The target was a carrier domain-containing protein from Candidatus Ryanbacteria.

Target sequence: MEKTVCGVRRLVVSVVANVLERPEKDIGLSADLVCDLGASELDMAEILTALEYRLGITIPDRDEVRGRIRTIHRLSWRVLAHCRRQHGRFALA

Starting minibinder sequence: MKFKNAKDAIKEFYKVADEADKNGATKELIAELKNILKQLESFYRKGDPSLADDVEHFKFIIDIYSDEV

Predicted starting complex, target first:
């Protein structure tokens, strides 16, 4: 399912929307989750934990992600890279 | 292609990156991504410090797909 960035992005939006309790349509792909959408440190941890669970991956660079990788675009590409490294290009589906 | 501003460059970068992911990276698509990154770096050097993270993120994306070609 999540073998493309488009698939990962759809999942990331869903997780973020659920944690932040916002409609998916209100989450801009370039909006900063902390500065623009008000995510707390706990919210960011919950988002990353949910993504790890849903995708069967580990995000070892969580500190960098919480500090600098805080838009849907950035998070989607970072998570895709982890999926590919941990599951291989063809194992995601 | 030459962009008027950083916003246009960022929008096109994601469009081309999505194409590379969906349809397979090629030398031509990688070159296009690198050209867009070079222009974004120019906007960053002209004094828009908010672009620093975008520049690093674009480098990260290019690295993902450069291994495929």
């Amino acid at each position: 399912m999540e073998k493309t960035v488009c698939g990962v992005r759809r999942l990331v939006v869903s997780v973020v929307a659920n944690v932040l309790e916002r409609p998916e349509k209100d989450i801009g792909l370039s909006a900063d989750l902390v500065c623009d959408l008000g995510a707390s440190e706990l919210d960011m941890a919950e988002i990353l934990t949910a993504l790890e669970y849903r995708l069967g991956i580990t995000i070892p660079d969580r500190d960098e992600v919480r500090g600098r990788i805080r838009t849907i675009h950035r998070l989607s590409w970072r998570v895709l890279a982890h999926c590919r490294r941990q599951h291989g290009r063809f194992a995601l589906a | 292609m030459k962009f008027k501003n950083a916003k246009d460059a960022i929008k096109e970068f994601y469009k081309v990156a999505d194409e590379a992911d969906k349809n397979g990276a090629t030398k031509e698509l990688i070159a296009e991504l690198k050209n867009i990154l070079k222009q974004l770096e120019s906007f960053y050097r002209k004094g828009d410090p908010s672009l620093a993270d975008d520049v690093e993120h674009f480098k990260f994306i290019i690295d993902i797909y450069s291994d495929e070609v």

Every structure and outcome below was computed, and nothing was measured in a laboratory.

## Mutant 1

With D21E and E56G, predicted affinity fell sharply. In the parent, D21 on helix 1 had rested against target T4 and V5, hydrogen-bonded to the V5 backbone and paired with target R84. E56 on helix 3 had only grazed target R68. The mutant could not be placed reliably. Glutamate may have overreached the backbone site, or glycine may have loosened helix 3.

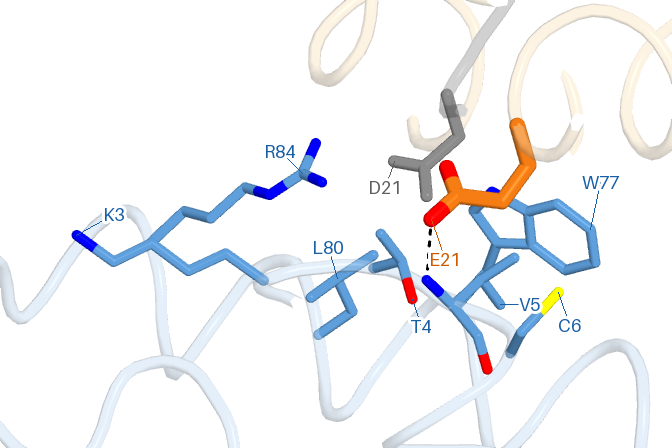
D21E near target T4, V5 and R84, with the old side chain gray, the new one orange and target residues blue. The close-ups each come from a single predicted structure, whose polar contacts are dashed; some don't hold up in repeat predictions, and the text doesn't count them.

## Mutant 2

Binding was evaluated for H57E, which helped in the prediction. Histidine on helix 3 had lain against target R74 and W77. Glutamate formed salt bridges with target R68 and R78 and touched I69 and R74, so its negative charge probably suited this arginine-rich patch. Binder Y14 also gained contact with target W77, and binder Y65 a hydrogen bond to it. This mutant became the parent.

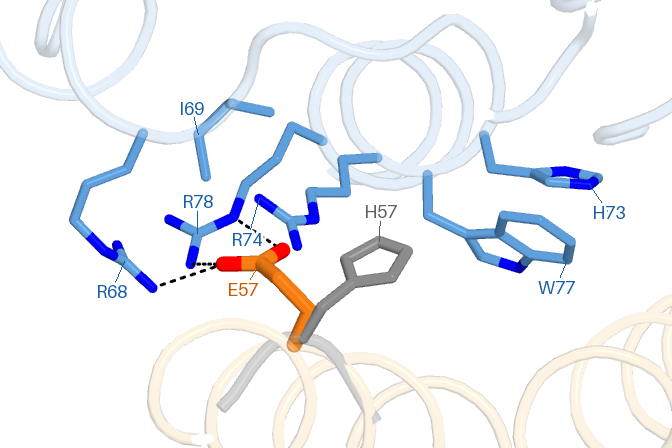
H57E among target R68, R74 and R78.

## Mutant 3

For D18K, N35D and F60D, the computed verdict was much worse binding. No dependable complex emerged. D18K put a positive charge where a salt bridge to target R9 had been, and F60D put a carboxylate where a ring had covered target W77, R78 and A81. Either could have been costly, whereas N35 on helix 2 had made no lasting contact.

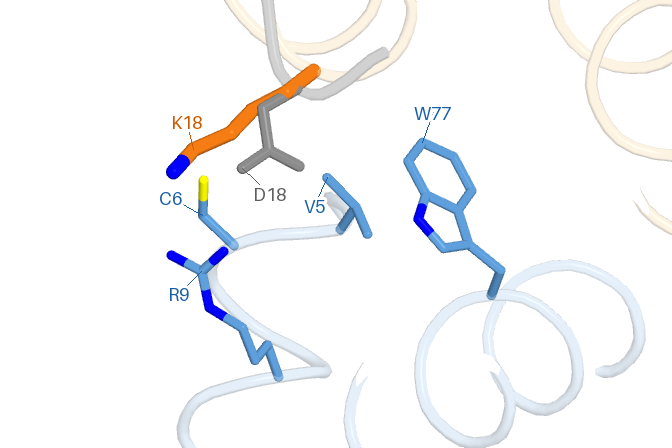
D18K beside target R9.

## Mutant 4

Under Y14R, D53E and D54K, the modelled interface became far weaker. Binder Y14 had lain against target H73 and W77, while D53 and D54 had paired with target R68 and R74, respectively. The mutant's position was uncertain, but adding two positive charges opposite an already positive surface plausibly caused repulsion.

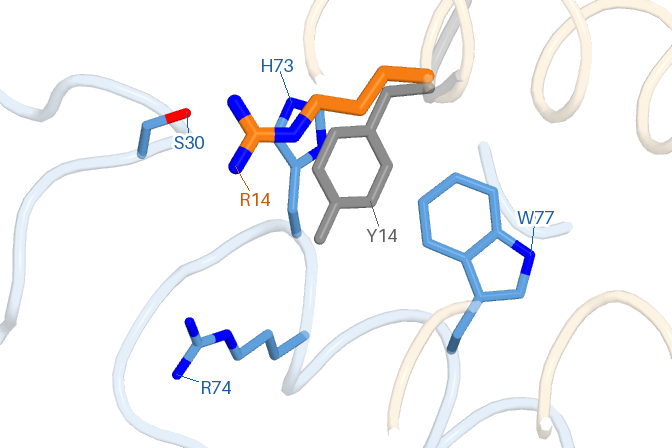
Y14R near target H73 and W77, overlaid on the parent's pose.

## Mutant 5

The D21N, D53A and E57V form was predicted to grip the target much less tightly, and it found no clear binding position. Each replacement removed a carboxylate that had paired with a target arginine: R84 for D21, R68 for D53, and both R68 and R78 for E57. Their individual costs could not be separated.

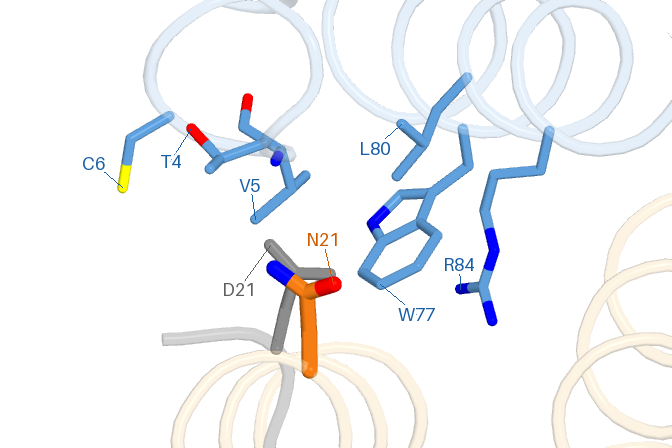
D21N near target V5 and R84.

## Mutant 6

With D21N, D53W and F60W, expected affinity dropped steeply. The salt-bridging charges at binder positions 21 and 53 were again removed, and two bulky indoles now had to fit where smaller residues had met target R68 and W77. Crowding was possible, but there was no trustworthy structure to confirm it.

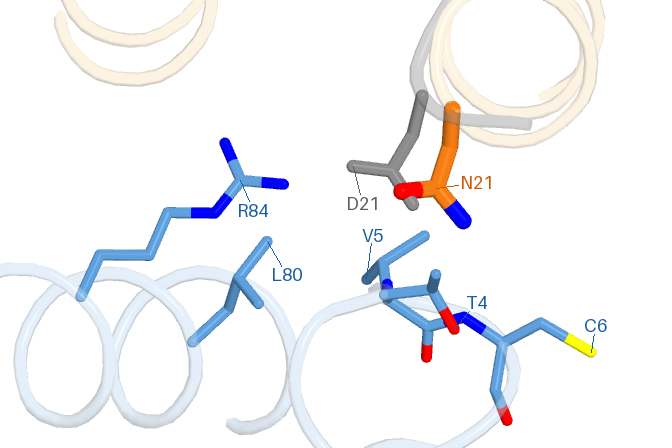
D21N near target T4, V5 and R84, overlaid on the parent's pose.

## Mutant 7

Evaluation of D21S, K22S and F60M indicated improved predicted binding. Serine 21 gave up the salt bridge to target R84 but kept the hydrogen bond to the V5 backbone, touching V5 and W77. Serine 22 brushed target T4 and C6, where lysine had made no steady contact. Methionine 60 retained only W77 of the phenylalanine's partners. Binder I64 gained contact with target R84, and binder Y65 lost its hydrogen bond to W77.

No single replacement could be credited, but a charge at position 21 was evidently dispensable in this setting. All three were carried forward in the new parent.

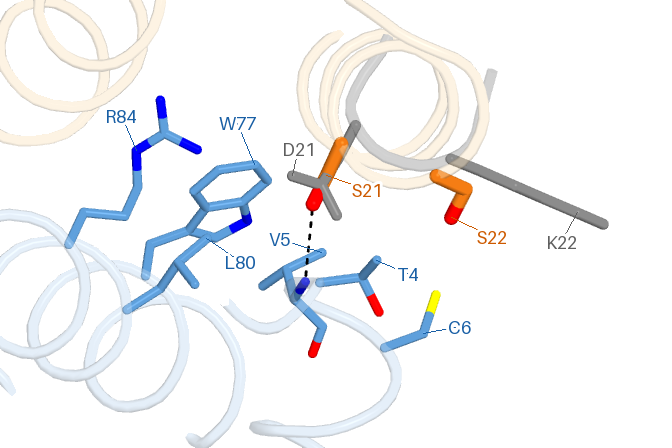
D21S and K22S beside target T4, V5 and C6.

## Mutant 8

The verdict on Y14L, S22T and E56G was a large loss of predicted binding. Leucine 14 touched target W77 but no longer H73, threonine 22 grazed target R9, and glycine 56 lost the light contact with target R68. The binder shifted: S21 traded its hydrogen bond to the target V5 backbone for one to R9, and E57 left target I69 and paired with R74. The new contacts apparently did not make up for those lost.

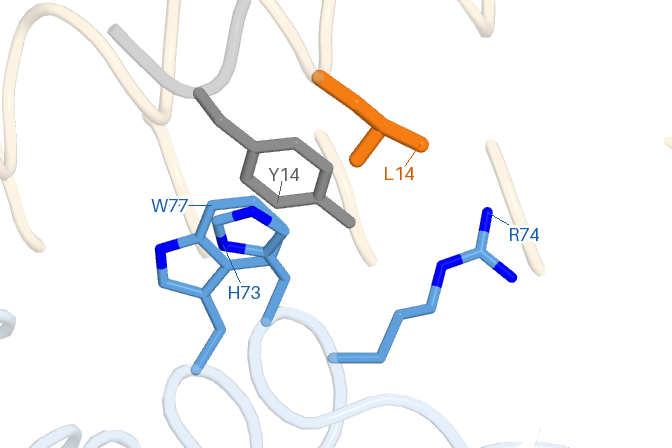
Y14L beside target H73 and W77.

## Mutant 9

Under Y14Q and I61V, the computed interface weakened greatly, leaving no reliable arrangement. Both original residues had touched target W77, and Y14 had also touched H73. Losing an aromatic ring on helix 1 and a methyl group on helix 3 may have left the tryptophan poorly enclosed.

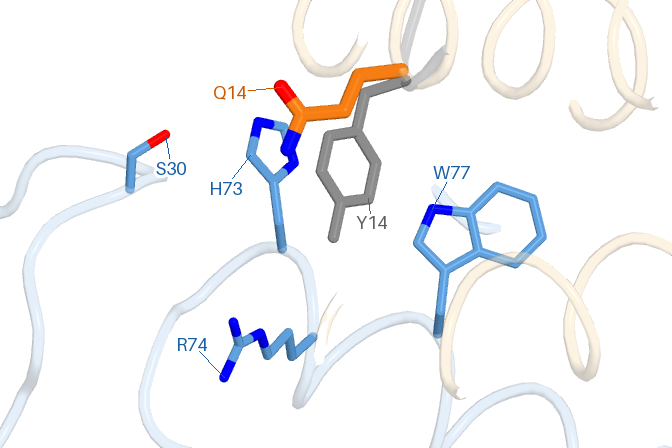
Y14Q near target H73 and W77, overlaid on the parent's pose.

## Mutant 10

The A17P, Y65H and E68M form held the target far less tightly in the prediction, with no settled position. Binder A17 and Y65 had both bordered target W77, and binder E68 had paired with target R84. Proline probably distorted helix 1, although the smaller ring at 65 and the lost charge at 68 could also have contributed.

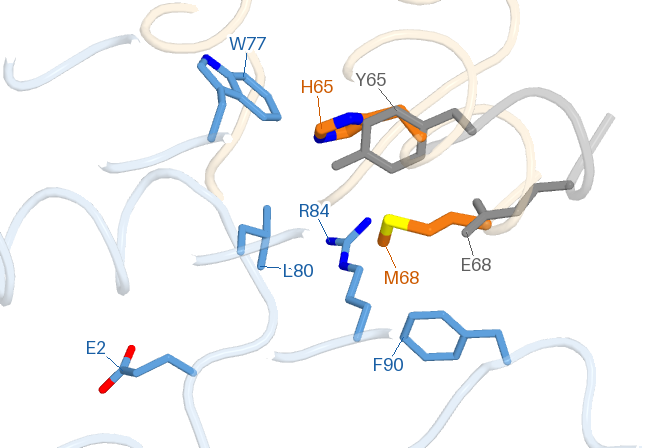
Y65H and E68M near target W77 and R84.

## Mutant 11

With E12H, predicted affinity stayed about the same. Neither glutamate nor histidine at this helix 1 position made lasting contact with the target, which probably explained the indifference. The parent was retained.

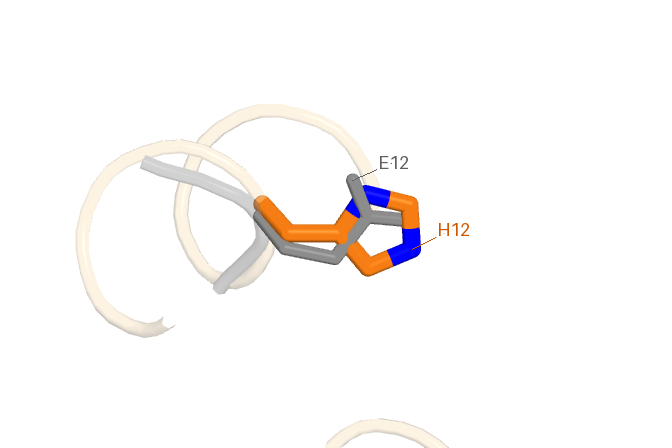
E12H, with no target residue close enough to be drawn.

## Mutant 12

When E56R and E57Y were evaluated, they hurt modelled binding badly. Arginine 56 paired with target E64 but lay near the like-charged target R68. Tyrosine 57 hydrogen-bonded to target E64, relieving a close approach of two acids, and still touched I69 and R74. Binder E68 also gained a salt bridge to target R89. However, the bridges from position 57 to target R68 and R78 disappeared, and these probably mattered more.

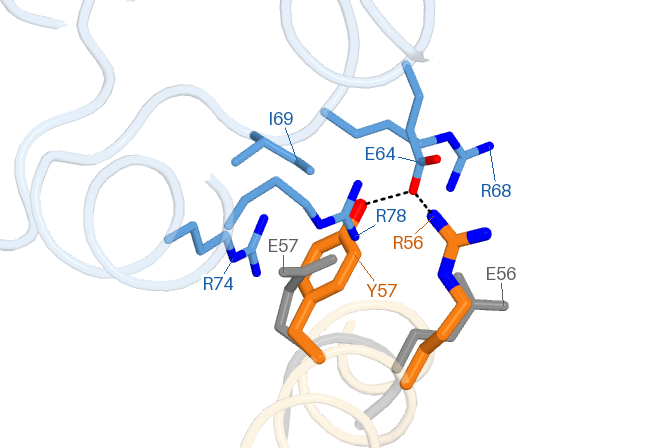
E56R and E57Y among target E64, R68 and R78.

## Mutant 13

For E56R and E68D, the computed verdict was improved binding. Arginine 56 rested against target R68 despite their like charges, where glutamate had only grazed it. Aspartate 68 kept the salt bridge to target R84. These contacts did not clearly explain the gain, but the result pointed to E57Y as the likelier liability in mutant 12. This mutant became the parent.

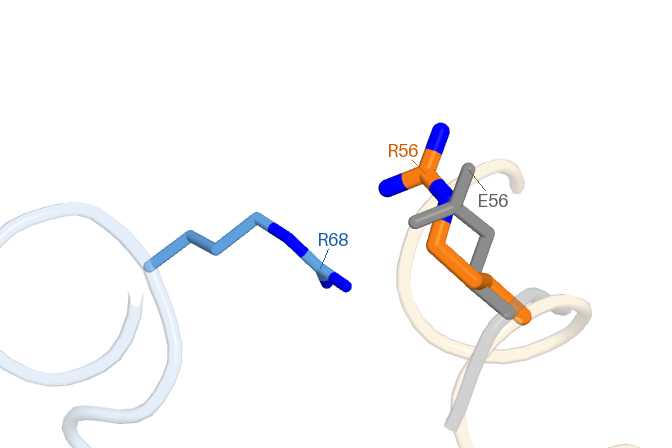
E56R beside target R68.

## Mutant 14

Under R56L, E57D and I61H, the predicted interface became much weaker, and no credible complex was found. Leucine replaced the arginine lying against target R68. Aspartate 57 kept its charge but may have been too short to span target R68 and R78, while histidine 61 brought a polar ring against target W77.

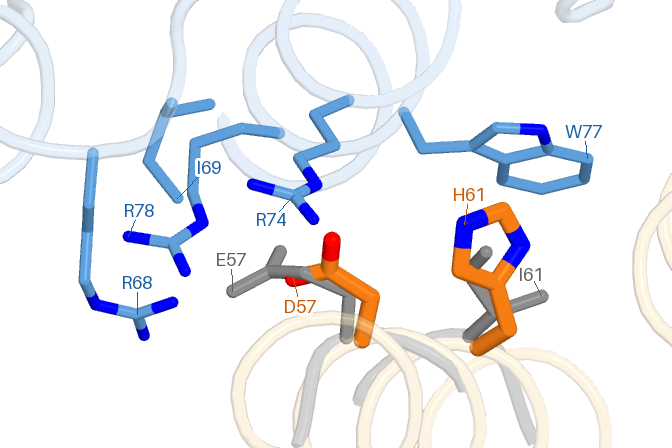
E57D and I61H near target R68, W77 and R78, overlaid on the parent's pose.

## Mutant 15

The I61F form was expected to grip the target much less tightly. Isoleucine had sat against target W77. Phenylalanine touched both W77 and H73, but the binder adopted a different orientation. The ring probably did not fit the original space, so an added contact came at the expense of the wider interface.

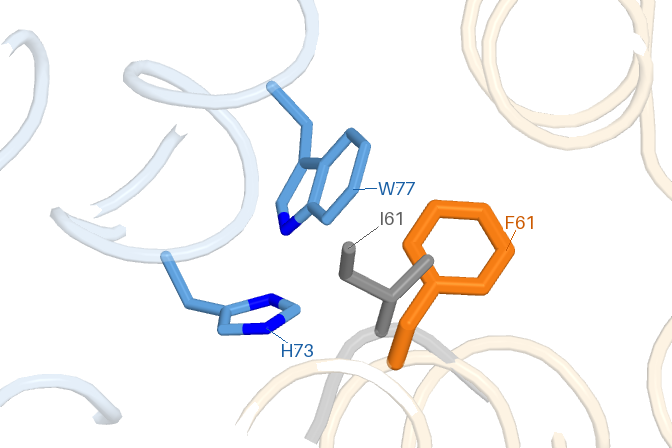
I61F beside target H73 and W77, with the old binder overlaid on the new pose.

## Mutant 16

With I61Y, computed affinity fell sharply, and the binder could not be positioned with confidence. Like mutant 15, this single replacement suggested that the space beside target W77 suited a branched aliphatic side chain better than an aromatic ring.

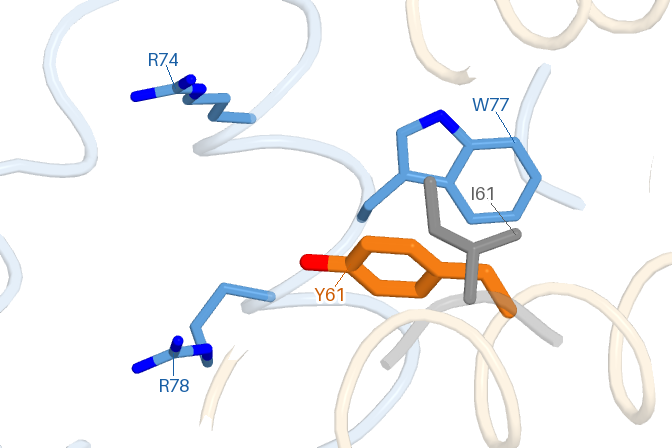
I61Y near target R74, W77 and R78.

## Mutant 17

Binding was evaluated for S21E and D53E, which were predicted to do substantial harm. Binder S21 had hydrogen-bonded to the target V5 backbone, and D53 had paired with target R68. Longer side chains may have spoiled the spacing at either site, though the modelled complex was too uncertain to show which.

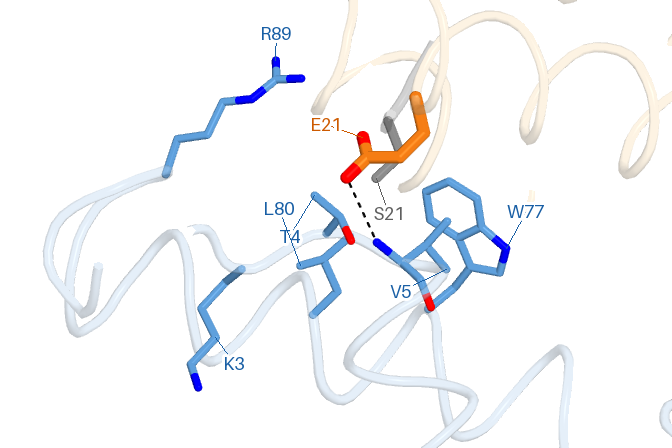
S21E near target T4 and V5.

## Mutant 18

The verdict on S21N, R56L and E57K was far worse predicted binding, again without a dependable structure. Asparagine altered the partner of the target V5 backbone, and leucine replaced the arginine beside target R68. Lysine 57 reversed the charge facing target R68 and R78, making repulsion a likely contributor.

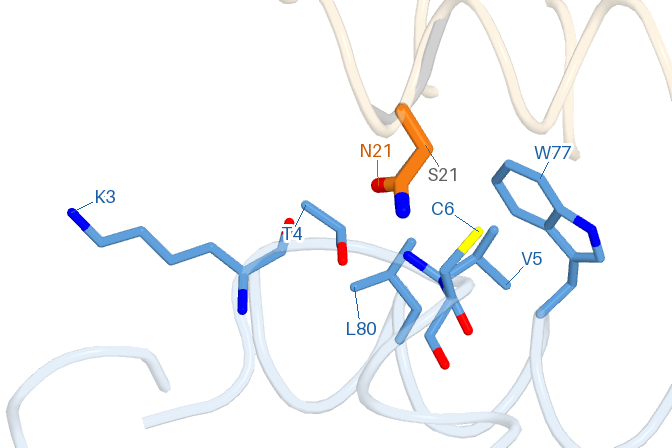
S21N near target T4 and V5, overlaid on the parent's pose.

## The final design

Mutant 13 was the best design overall, combining D21S, K22S, E56R, H57E, F60M and E68D. Its interface was modelled with confidence, and its predicted binding was far better than that of the starting design.

Final sequence: MKFKNAKDAIKEFYKVADEASSNGATKELIAELKNILKQLESFYRKGDPSLADDVREFKMIIDIYSDDV

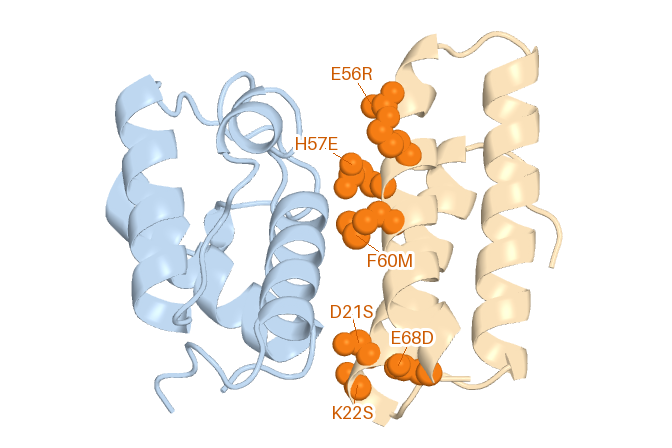
The final complex, with the target pale blue, the binder pale orange and side chains differing from the start as orange spheres.

The predictions favored a largely nonpolar cradle for target W77, formed by binder Y14, A17, M60, I61, I64 and Y65. Around it, they favored binder acids facing target arginines: D18 with R9, D53 with R68, D54 with R74, D68 with R84, and E57 with both R68 and R78. H57E was the only gain isolated to one replacement. At position 21, serine or aspartate supplied a hydrogen bond to the target V5 backbone, while positions 12 and 56 tolerated histidine and arginine, respectively.

The clearest feature to avoid was an aromatic ring at binder position 61. Evidence from combined replacements also argued against removing or reversing the acids facing arginines, losing tyrosine 14, and introducing glutamate or asparagine at 21, proline at 17 or glycine at 56.